A phenylalanine in the middle of an aromatic run on one β-strand marks this site on a bacterial DUF1093 domain-containing protein. The binder is an antibody Fv. All structures and binding outcomes described here are computed, and none is measured.

Target sequence: MAFTYTNSKGNTYVLHSRQTTLKNGTQQTIYFFAKEAKEGALDAVPPGYEVAESKNGLPVLKKVQK

Starting Fv: VH: QVQLQESGPGLVKPSETLSLTCTVSGGSDDIGFYYWGWIRQPPGKGLEWIGSILAAGYTFYNPSLKSRVTISVDTSKNQFSLKMNSMTAADTAVYYCARGRLGEGGIVSFIGRIEFEYWGQGTLVTVSS VL: QSALTQPPSVSGAPGQRVAISCTGSSAIIGDDNDVHWYQQLPRTAPKLLIYGNDERPSGVPDRFSGSQSGTSASLVITGLQPEDEADYFCQSYDDSLDRQVFGTGTKVTVL

The predicted pose of the binder on its target:
Amino acid sequence: MAFTYTNSKGNTYVLHSRQTTLKNGTQQTIYFFAKEAKEGALDAVPPGYEVAESKNGLPVLKKVQK
Amino acid sequence: QVQLQESGPGLVKPSETLSLTCTVSGGSDDIGFYYWGWIRQPPGKGLEWIGSILAAGYTFYNPSLKSRVTISVDTSKNQFSLKMNSMTAADTAVYYCARGRLGEGGIVSFIGRIEFEYWGQGTLVTVSS
Amino acid sequence: QSALTQPPSVSGAPGQRVAISCTGSSAIIGDDNDVHWYQQLPRTAPKLLIYGNDERPSGVPDRFSGSQSGTSASLVITGLQPEDEADYFCQSYDDSLDRQVFGTGTKVTVL
């Protein structure tokens, strides 16, 4: 079941990830929110991150401070 | 200081296929990472988004054009390309490639809210018989 | 057929203030949609001017400002200068059609 985040305005978003290969050959993960589940939808927030809202209510992943 | 340059034919016959390439260079130019778009502008008219590719694999197309558009990447050449089938006179426009901004660390708040921060100079494509 | 409507033109004398509206449906300019603005000087590519409703990229003068409220966004230019004569386009995202949308464009004329 895909992880969903409902913002303070009642709009719902699905978290996704995509792996990409950089020019130097290393892998990088891209995280993004979309209104619908697409390929790469996650079922949980990745470890070390939490969801916050921008001033306009858009979800953002941010690293958890220790 | 990223630079984008469109290349391809300036003249296309009706019903033929347009093929354009955007070459990306300079700092922060990794084609395998950012959001890359194609936007066109008919002479004297407004801008129309054609489609985009995220991180060299995930494509998004304008529904009105989706049936005849393909966007692809060649990471070895640091290029992304537009292929548009069945060209007509209504497709005469300046075609731009552009880079969409990503958040720090590869985090995109909402994929639909991408602003295009760097643009190529554009290339005029005329469809004429 | 653009879903984001802008006035075709606005004008002002040097030093004056002009404002450009960008209006759409709630699916395009809604309570959680960001609006971006571009300046296009004659025969040049668009240049990002404002992003995220009200943020300026480095190098854009603070006489350019943006705002969003309801189903409308606004770009304001204060202290109008001759080099501000250009076309201006807003951009947002259409949730109902899953597409990026540019506004109809506004020509700013400096008198």
């Amino acid at each position: 079941m895909a992880f969903t985040y409902t913002n303070s305005k009642g709009n719902t978003y699905v978290l996704h990830s995509r792996q990409t290969t950089l020019k130097n050959g290393t892998q990088q993960t891209i995280y993004f929110f979309a209104k619908e589940a697409k390929e790469g939808a996650l079922d949980a927030v990745p470890p070390g991150y939490e969801v916050a809202e921008s001033k306009n209510g858009l979800p953002v992943l941010k690293k958890v401070q220790k | 200081q990223v630079q984008l340059q469109e290349s391809g034919p300036g003249l296309v016959k009706p019903s033929e296929t347009l093929s354009l390439t955007c070459t990306v260079s300079g700092g922060s130019d990794d084609i395998g990472f950012y959001y890359w778009g194609w936007i066109r502008q008919p002479p004297g008219k407004g801008l129309e988004w054609i489609g985009s590719i995220l991180a060299a694999g995930y494509t998004f197309y304008n529904p009105s054009l989706k049936s005849r558009v393909t966007i692809s990447v060649d990471t070895s050449k640091n290029q992304f390309s537009l292929k548009m089938n069945s060209m007509t006179a209504a497709d005469t426009a300046v075609y731009y490639c552009a880079r969409g901004r990503l958040g720090e660390g590869g985090i995109v708040s909402f994929i639909g809210r991408i602003e295009f921060e760097y643009w190529g100079q554009g290339t005029l494509v005329t469809v004429s018989s | 057929q653009s879903a984001l409507t802008q006035p075709p033109s606005v004008s002002g004398a040097p030093g004056q203030r002009v404002a450009i509206s960008c209006t759409g449906s709630s699916a395009i300019i809604g309570d959680d949609n960001d609006v971006h603005w571009y300046q296009q000087l004659p025969r040049t590519a668009p240049k990002l001017l404002i992003y995220g409703n009200d943020e300026r990229p480095s190098g854009v003068p603070d006489r350019f400002s943006g705002s969003q409220s309801g189903t409308s966004a606004s770009l304001v230019i204060t202290g109008l200068q001759p080099e501000d004569e250009a076309d201006y386009f807003c951009q947002s995202y259409d949730d109902s059609l899953d597409r990026q949308v540019f506004g109809t464009g506004t020509k700013v004329t400096v008198l």

Binder residues carry HC or LC for heavy or light chain, and unprefixed residues belong to the target. Numbering is sequential along each chain, not a standard antibody scheme.

That phenylalanine is F32. At the start, CDR-H3 pairs with the backbone of its neighbors Y31 and F33, CDR-H2 covers its ring, CDR-H1 lies by L22 and K23, and LC carboxylates face K35 and K55. Each variant is built on and compared with the reference, the best design so far.

## Variant 1

HC D30G + HC G57D is predicted to improve binding. HC D30 rests against L22 and K23 and hydrogen-bonds to the K23 backbone. Glycine gives this up, but HC G27 and HC D29 now bond to K23 through their backbones. In CDR-H2, HC D57 forms a salt bridge with R18, which glycine only grazes. Either the new bonds or the charge pair could account for the gain, and both substitutions enter the reference.

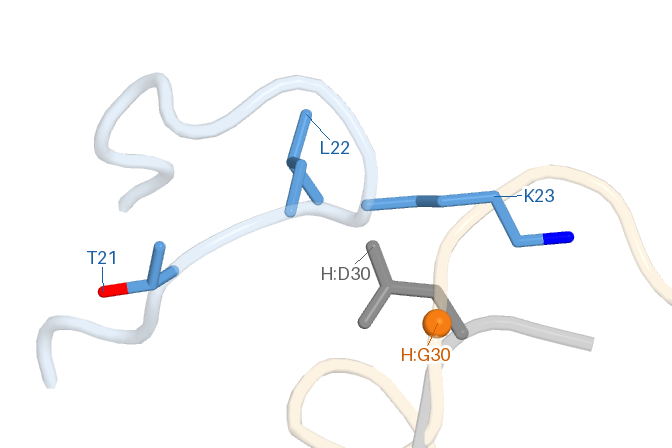
HC D30G near T21, L22 and K23, with the old side chain gray, the new one orange and target residues blue. Throughout, dashed lines are the polar contacts of just the one model drawn; the text goes by what most predictions agree on, which may be fewer bonds.

## Variant 2

HC Y58I + HC G106L is predicted to impair binding severely. In the reference, HC Y58 lies against R18, F32 and E39, while HC G106 pairs with the Y31 backbone. The variant yields no reliable complex, so its contacts cannot be read. Losing the ring or crowding the strand pairing could each be responsible.

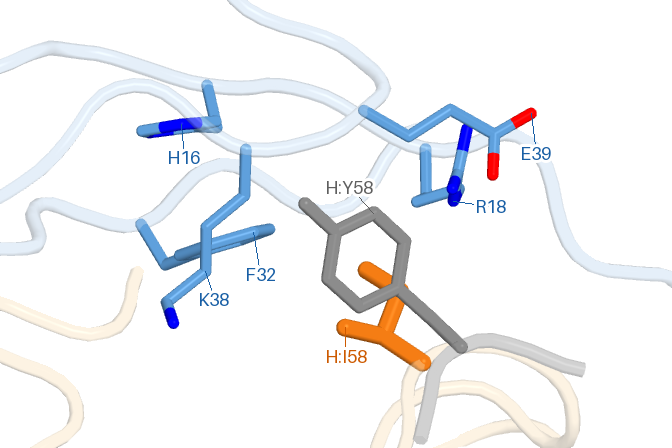
HC Y58I with H16, R18, F32, K38 and E39.

## Variant 3

With HC G106L + LC D32T, predicted binding is much weaker. Again the complex cannot be placed with confidence. LC D32 hydrogen-bonds to N7, N11 and Y13, a network that neutral, branched threonine may not reproduce. HC G106L is shared with the previous variant, which casts suspicion on it without isolating it.

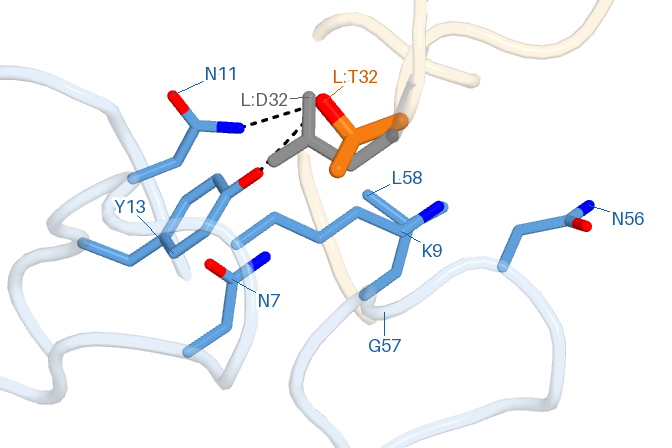
LC D32T among N7, K9, N11, Y13 and N56 to L58.

## Variant 4

HC D29N + HC R113N is predicted to strengthen binding. HC N29 packs against L22, where the aspartate instead bonds to the K23 backbone. HC N113 keeps the arginine's contact with L58, and LC D31 stops packing against K9. Neutral amides may sit more comfortably than charges beside these leucines, though their contributions cannot be separated. This variant becomes the reference.

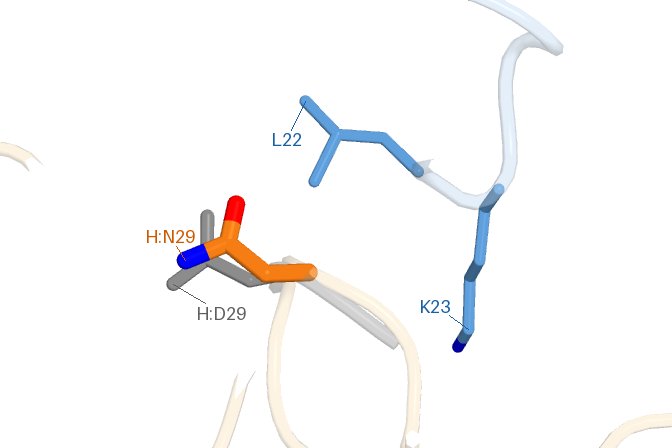
HC D29N beside L22 and K23.

## Variant 5

HC Y58R + LC D32P leaves predicted binding about the same. Arginine abandons the tyrosine's packing on R18 and F32 and brings a positive charge close to K38. Proline loses the aspartate's hydrogen bonds and its salt bridge to K9, but fits against N11, N56, G57 and L58. LC D31 also loses its bonds, while LC G30 bonds to K9 and LC Q68 to N56. These new contacts may offset the losses. The reference stays.

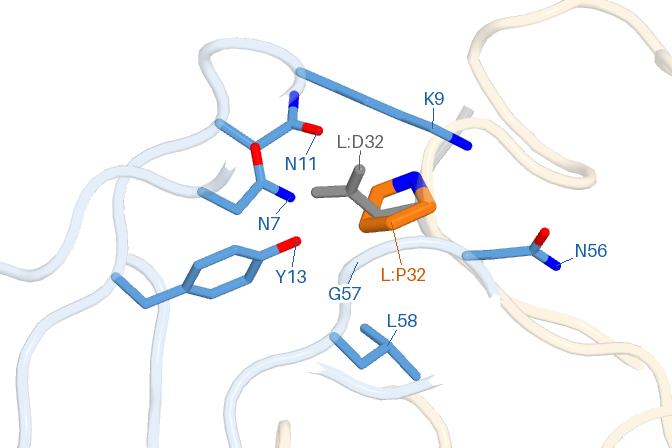
LC D32P with N7, K9, N11, Y13 and N56 to L58.

## Variant 6

HC F33L + LC D32H is predicted to diminish binding sharply. Leucine touches the same L22, Q28 and I30 as the phenylalanine, though perhaps less fully. Histidine keeps a hydrogen bond to N11 and adds a backbone bond to N56, but loses the links to N7, K9 and Y13. Since the proline variant tolerates losing those links, histidine's bulk or the smaller HC side chain may matter more.

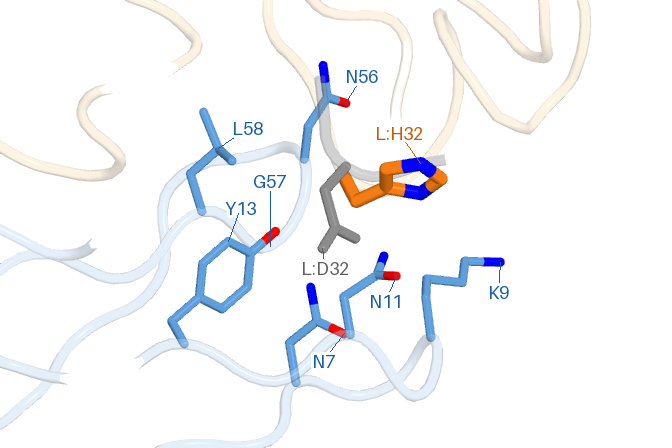
LC D32H facing N7, K9, N11, Y13 and N56 to L58.

## Variant 7

Predicted binding is essentially unchanged by HC D57G + HC S109T. The return to glycine removes the R18 salt bridge. Threonine preserves serine's backbone pairing with F33 and trades a hydrogen bond to the P59 backbone for packing against V60. Either the salt bridge is worth little or threonine compensates for it. Neither substitution is kept.

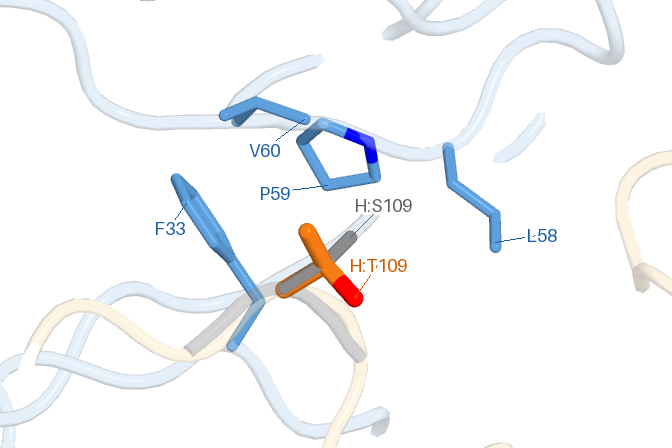
HC S109T near F33, L58, P59 and V60.

## Variant 8

HC L54K + LC N53P is predicted to weaken binding greatly. No dependable pose emerges. HC L54 covers I30 and F32, a nonpolar patch where a lysine charge would probably be costly to bury. LC N53 only brushes N56, but proline could distort CDR-L2.

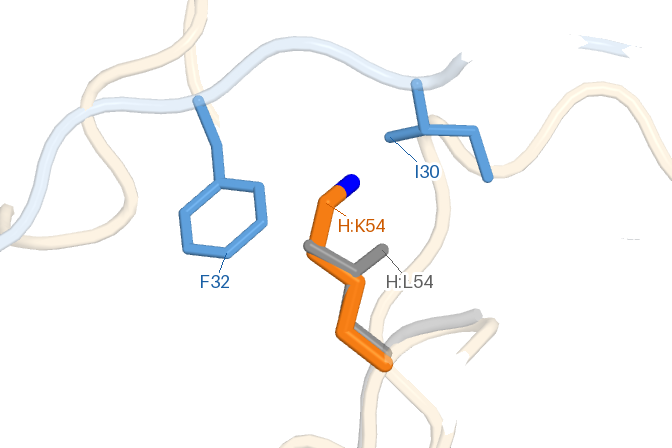
HC L54K overlaid on the reference pose, with I30 and F32.

## Variant 9

For HC G26W + HC N29F, predicted binding is weaker. Tryptophan packs against K23, which glycine hardly reaches. Phenylalanine keeps the asparagine's contact with L22 and adds a backbone bond to K23. These added contacts do not explain the decline, though large rings might strain CDR-H1 or remain partly exposed.

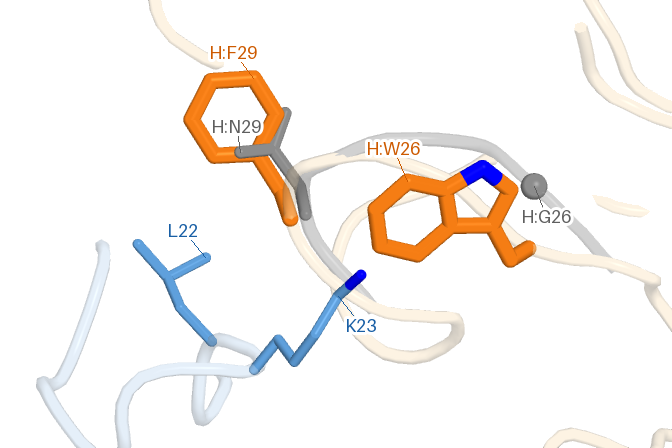
HC G26W + HC N29F beside L22 and K23.

## Variant 10

HC G27Y + HC L54K is predicted to impair binding heavily. The binding geometry is too uncertain to interpret. HC G27 makes only glancing contact with K23, whereas HC L54 sits on I30 and F32. Lysine has now accompanied the same result with different partners, suggesting that this patch needs a nonpolar cover.

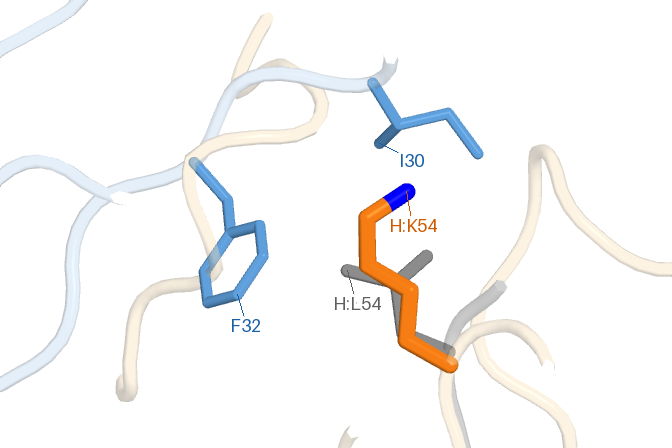
HC L54K placed on the reference pose beside I30 and F32.

## Variant 11

With HC A55I + HC G106I, predicted binding is far weaker. HC I55 retains alanine's contact with R18 and also reaches I30. HC I106 packs against Y31 but loses glycine's backbone bond to it, and neighboring HC G105 loses its bond to Q28. Together with the leucine variants, this suggests that a bulky side chain at HC 106 disrupts the strand pairing.

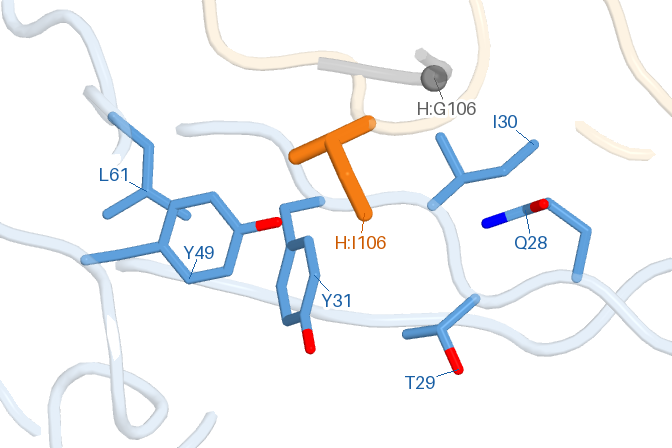
HC G106I with Q28 to Y31, Y49 and L61.

## Variant 12

HC F110Y + LC D95Y is predicted to diminish binding substantially. HC Y110 occupies the phenylalanine's place among Y13, A34, K35 and L58. LC Y95 exchanges the K35 salt bridge for packing on that lysine and a hydrogen bond to Y13, while LC D34 loses its bond to N56. The missing charge pair, or an extra hydroxyl in a largely nonpolar pocket, could explain the drop.

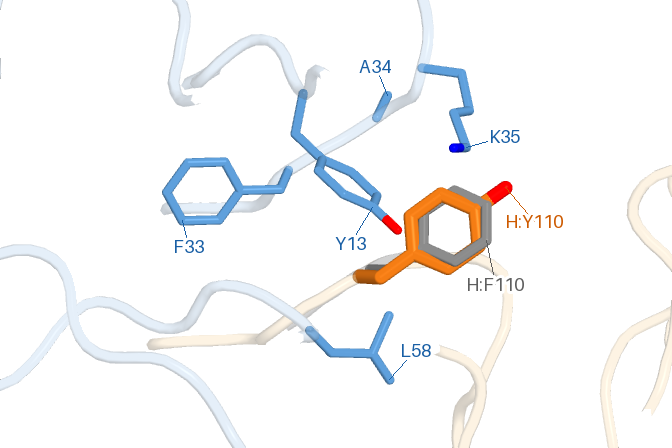
HC F110Y among Y13, F33, A34, K35 and L58.

## Variant 13

HC V108Y + HC F110M is predicted to weaken binding by a wide margin. Tyrosine keeps valine's backbone bond to Y31, but its packing moves from F32 to I30. Methionine touches the same residues as HC F110 without offering a rigid, flat face. HC G105 loses Q28 and HC I111 loses A34, suggesting a poorer CDR-H3 fit despite a new salt bridge from LC E55 to K55.

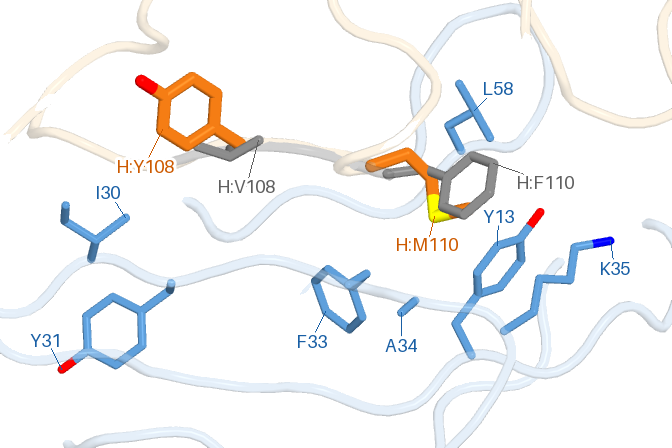
HC V108Y + HC F110M with Y13, I30, Y31, F33, A34, K35 and L58.

## Variant 14

Predicted binding is much weaker with HC I111L + HC N113Y. Leucine retains the F33 backbone bond and F32 packing but loses isoleucine's contact with A34. Tyrosine touches L58 as asparagine does, while HC F110 no longer reaches it. The larger ring may compete for L58, or leucine's different branching may loosen the strand. The LC E55 bridge to K55 again appears without rescuing the variant.

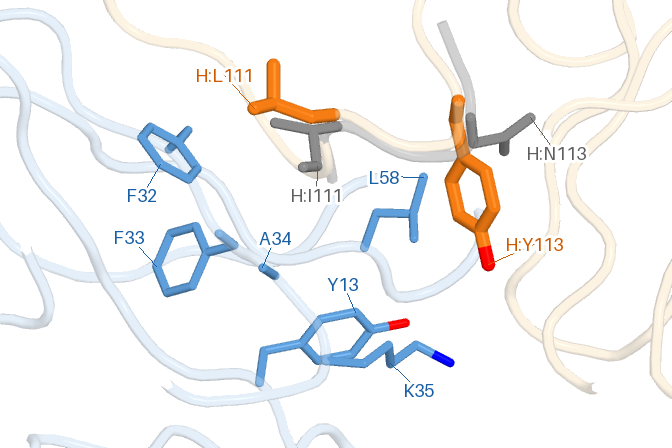
HC I111L + HC N113Y near Y13, F32 to K35 and L58.

## Variant 15

HC Y58L + HC F110L is predicted to impair binding markedly. Each leucine keeps its predecessor's partners: R18 and F32 for HC L58, and Y13, A34, K35 and L58 for HC L110. Contact identities therefore do not explain the loss. Smaller aliphatic side chains may simply fill these spaces less well than rings.

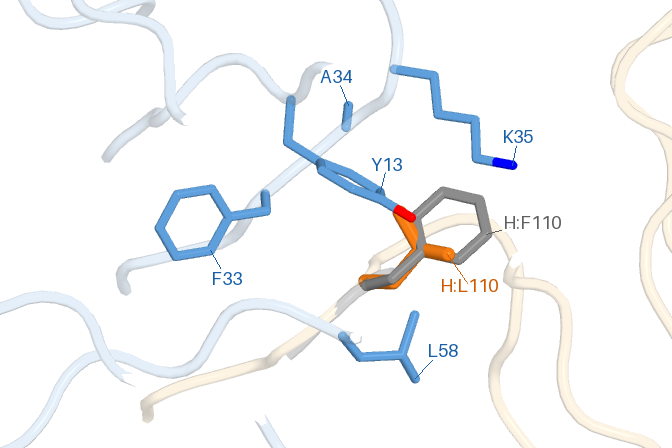
HC F110L with Y13, F33, A34, K35 and L58.

## Variant 16

HC G105D + LC D31M is predicted to boost binding. HC D105 preserves glycine's backbone bond to Q28. LC M31 gives up the aspartate's hydrogen bonds to K9 and N11 and only skims both. The contacts offer no clear reason for the gain, although replacing glycine might stiffen CDR-H3, and removing a charge next to LC D32 might ease repulsion. Both substitutions join the reference.

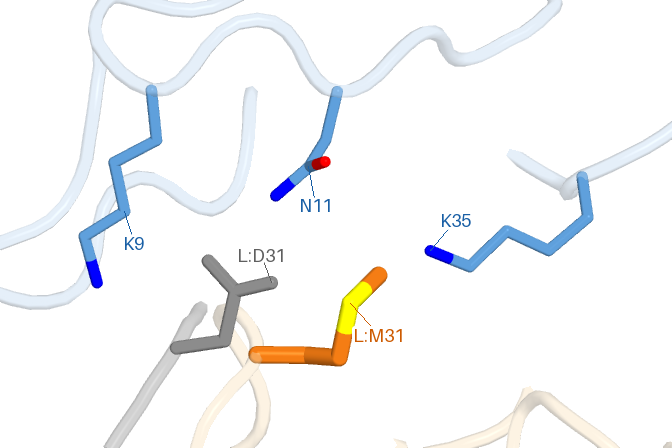
LC D31M near K9, N11 and K35.

## Variant 17

HC Y58R + LC D32N is predicted to weaken binding. Arginine again leaves R18 and F32 and sits near the like-charged K38. Asparagine loses the aspartate's bonds to N7, N11 and Y13 and makes only faint contacts. Unlike proline in variant 5, it offers no replacement packing, which may explain the difference, although the reference has also changed since then. Neither substitution is kept.

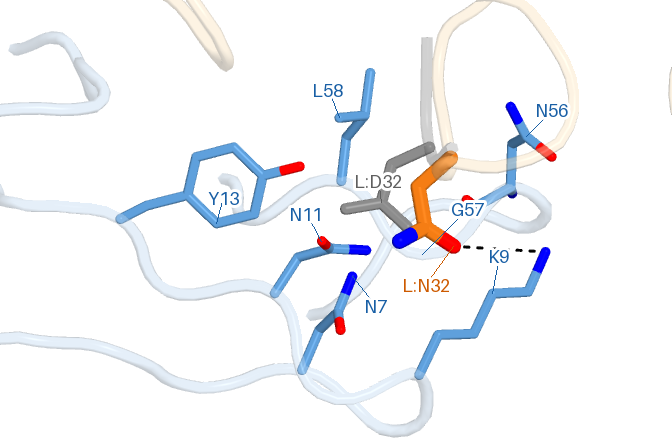
LC D32N with N7, K9, N11, Y13 and N56 to L58.

## The resulting design

The best design is variant 16, carrying HC D29N + HC D30G + HC G57D + HC G105D + HC R113N + LC D31M. Its predicted binding is far stronger than that of the starting Fv, and its interface is modelled with confidence.

Final Fv: VH: QVQLQESGPGLVKPSETLSLTCTVSGGSNGIGFYYWGWIRQPPGKGLEWIGSILAADYTFYNPSLKSRVTISVDTSKNQFSLKMNSMTAADTAVYYCARGRLGEDGIVSFIGNIEFEYWGQGTLVTVSS VL: QSALTQPPSVSGAPGQRVAISCTGSSAIIGMDNDVHWYQQLPRTAPKLLIYGNDERPSGVPDRFSGSQSGTSASLVITGLQPEDEADYFCQSYDDSLDRQVFGTGTKVTVL

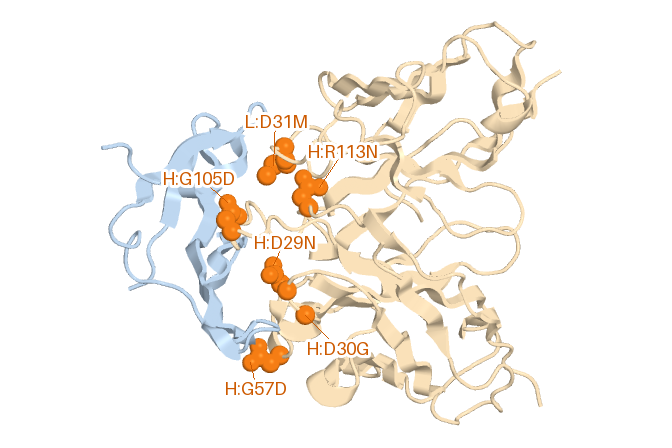
The whole final complex, with the target pale blue, the binder pale orange and side chains that differ from the start as orange spheres.

## What the target wants

The predictions favor a CDR-H3 that pairs with the Y31 to F33 backbone, with glycine at HC 106, valine at HC 108 and isoleucine at HC 111. Serine or threonine appears acceptable at HC 109. They favor phenylalanine at HC 110 among Y13, A34, K35 and L58, and nonpolar cover for L22, I30 and F32 from HC F33 and HC L54. Tyrosine remains the best-supported choice at HC 58.

Around this core, the preferred design has aspartate at LC 32 for N7, N11 and Y13, and carboxylates at LC 95 and LC 54 for K35 and K55. The HC D57 bridge to R18 may be optional. The predicted gains all come from the periphery, including small, neutral residues at HC 29, HC 30 and HC 113.

The predictions argue against bulk at HC 106, lysine at HC 54, replacing HC F110 and adding large rings to CDR-H1. Because every substitution is tested in a pair, these preferences are inferences, best supported where the same pattern recurs with different partners.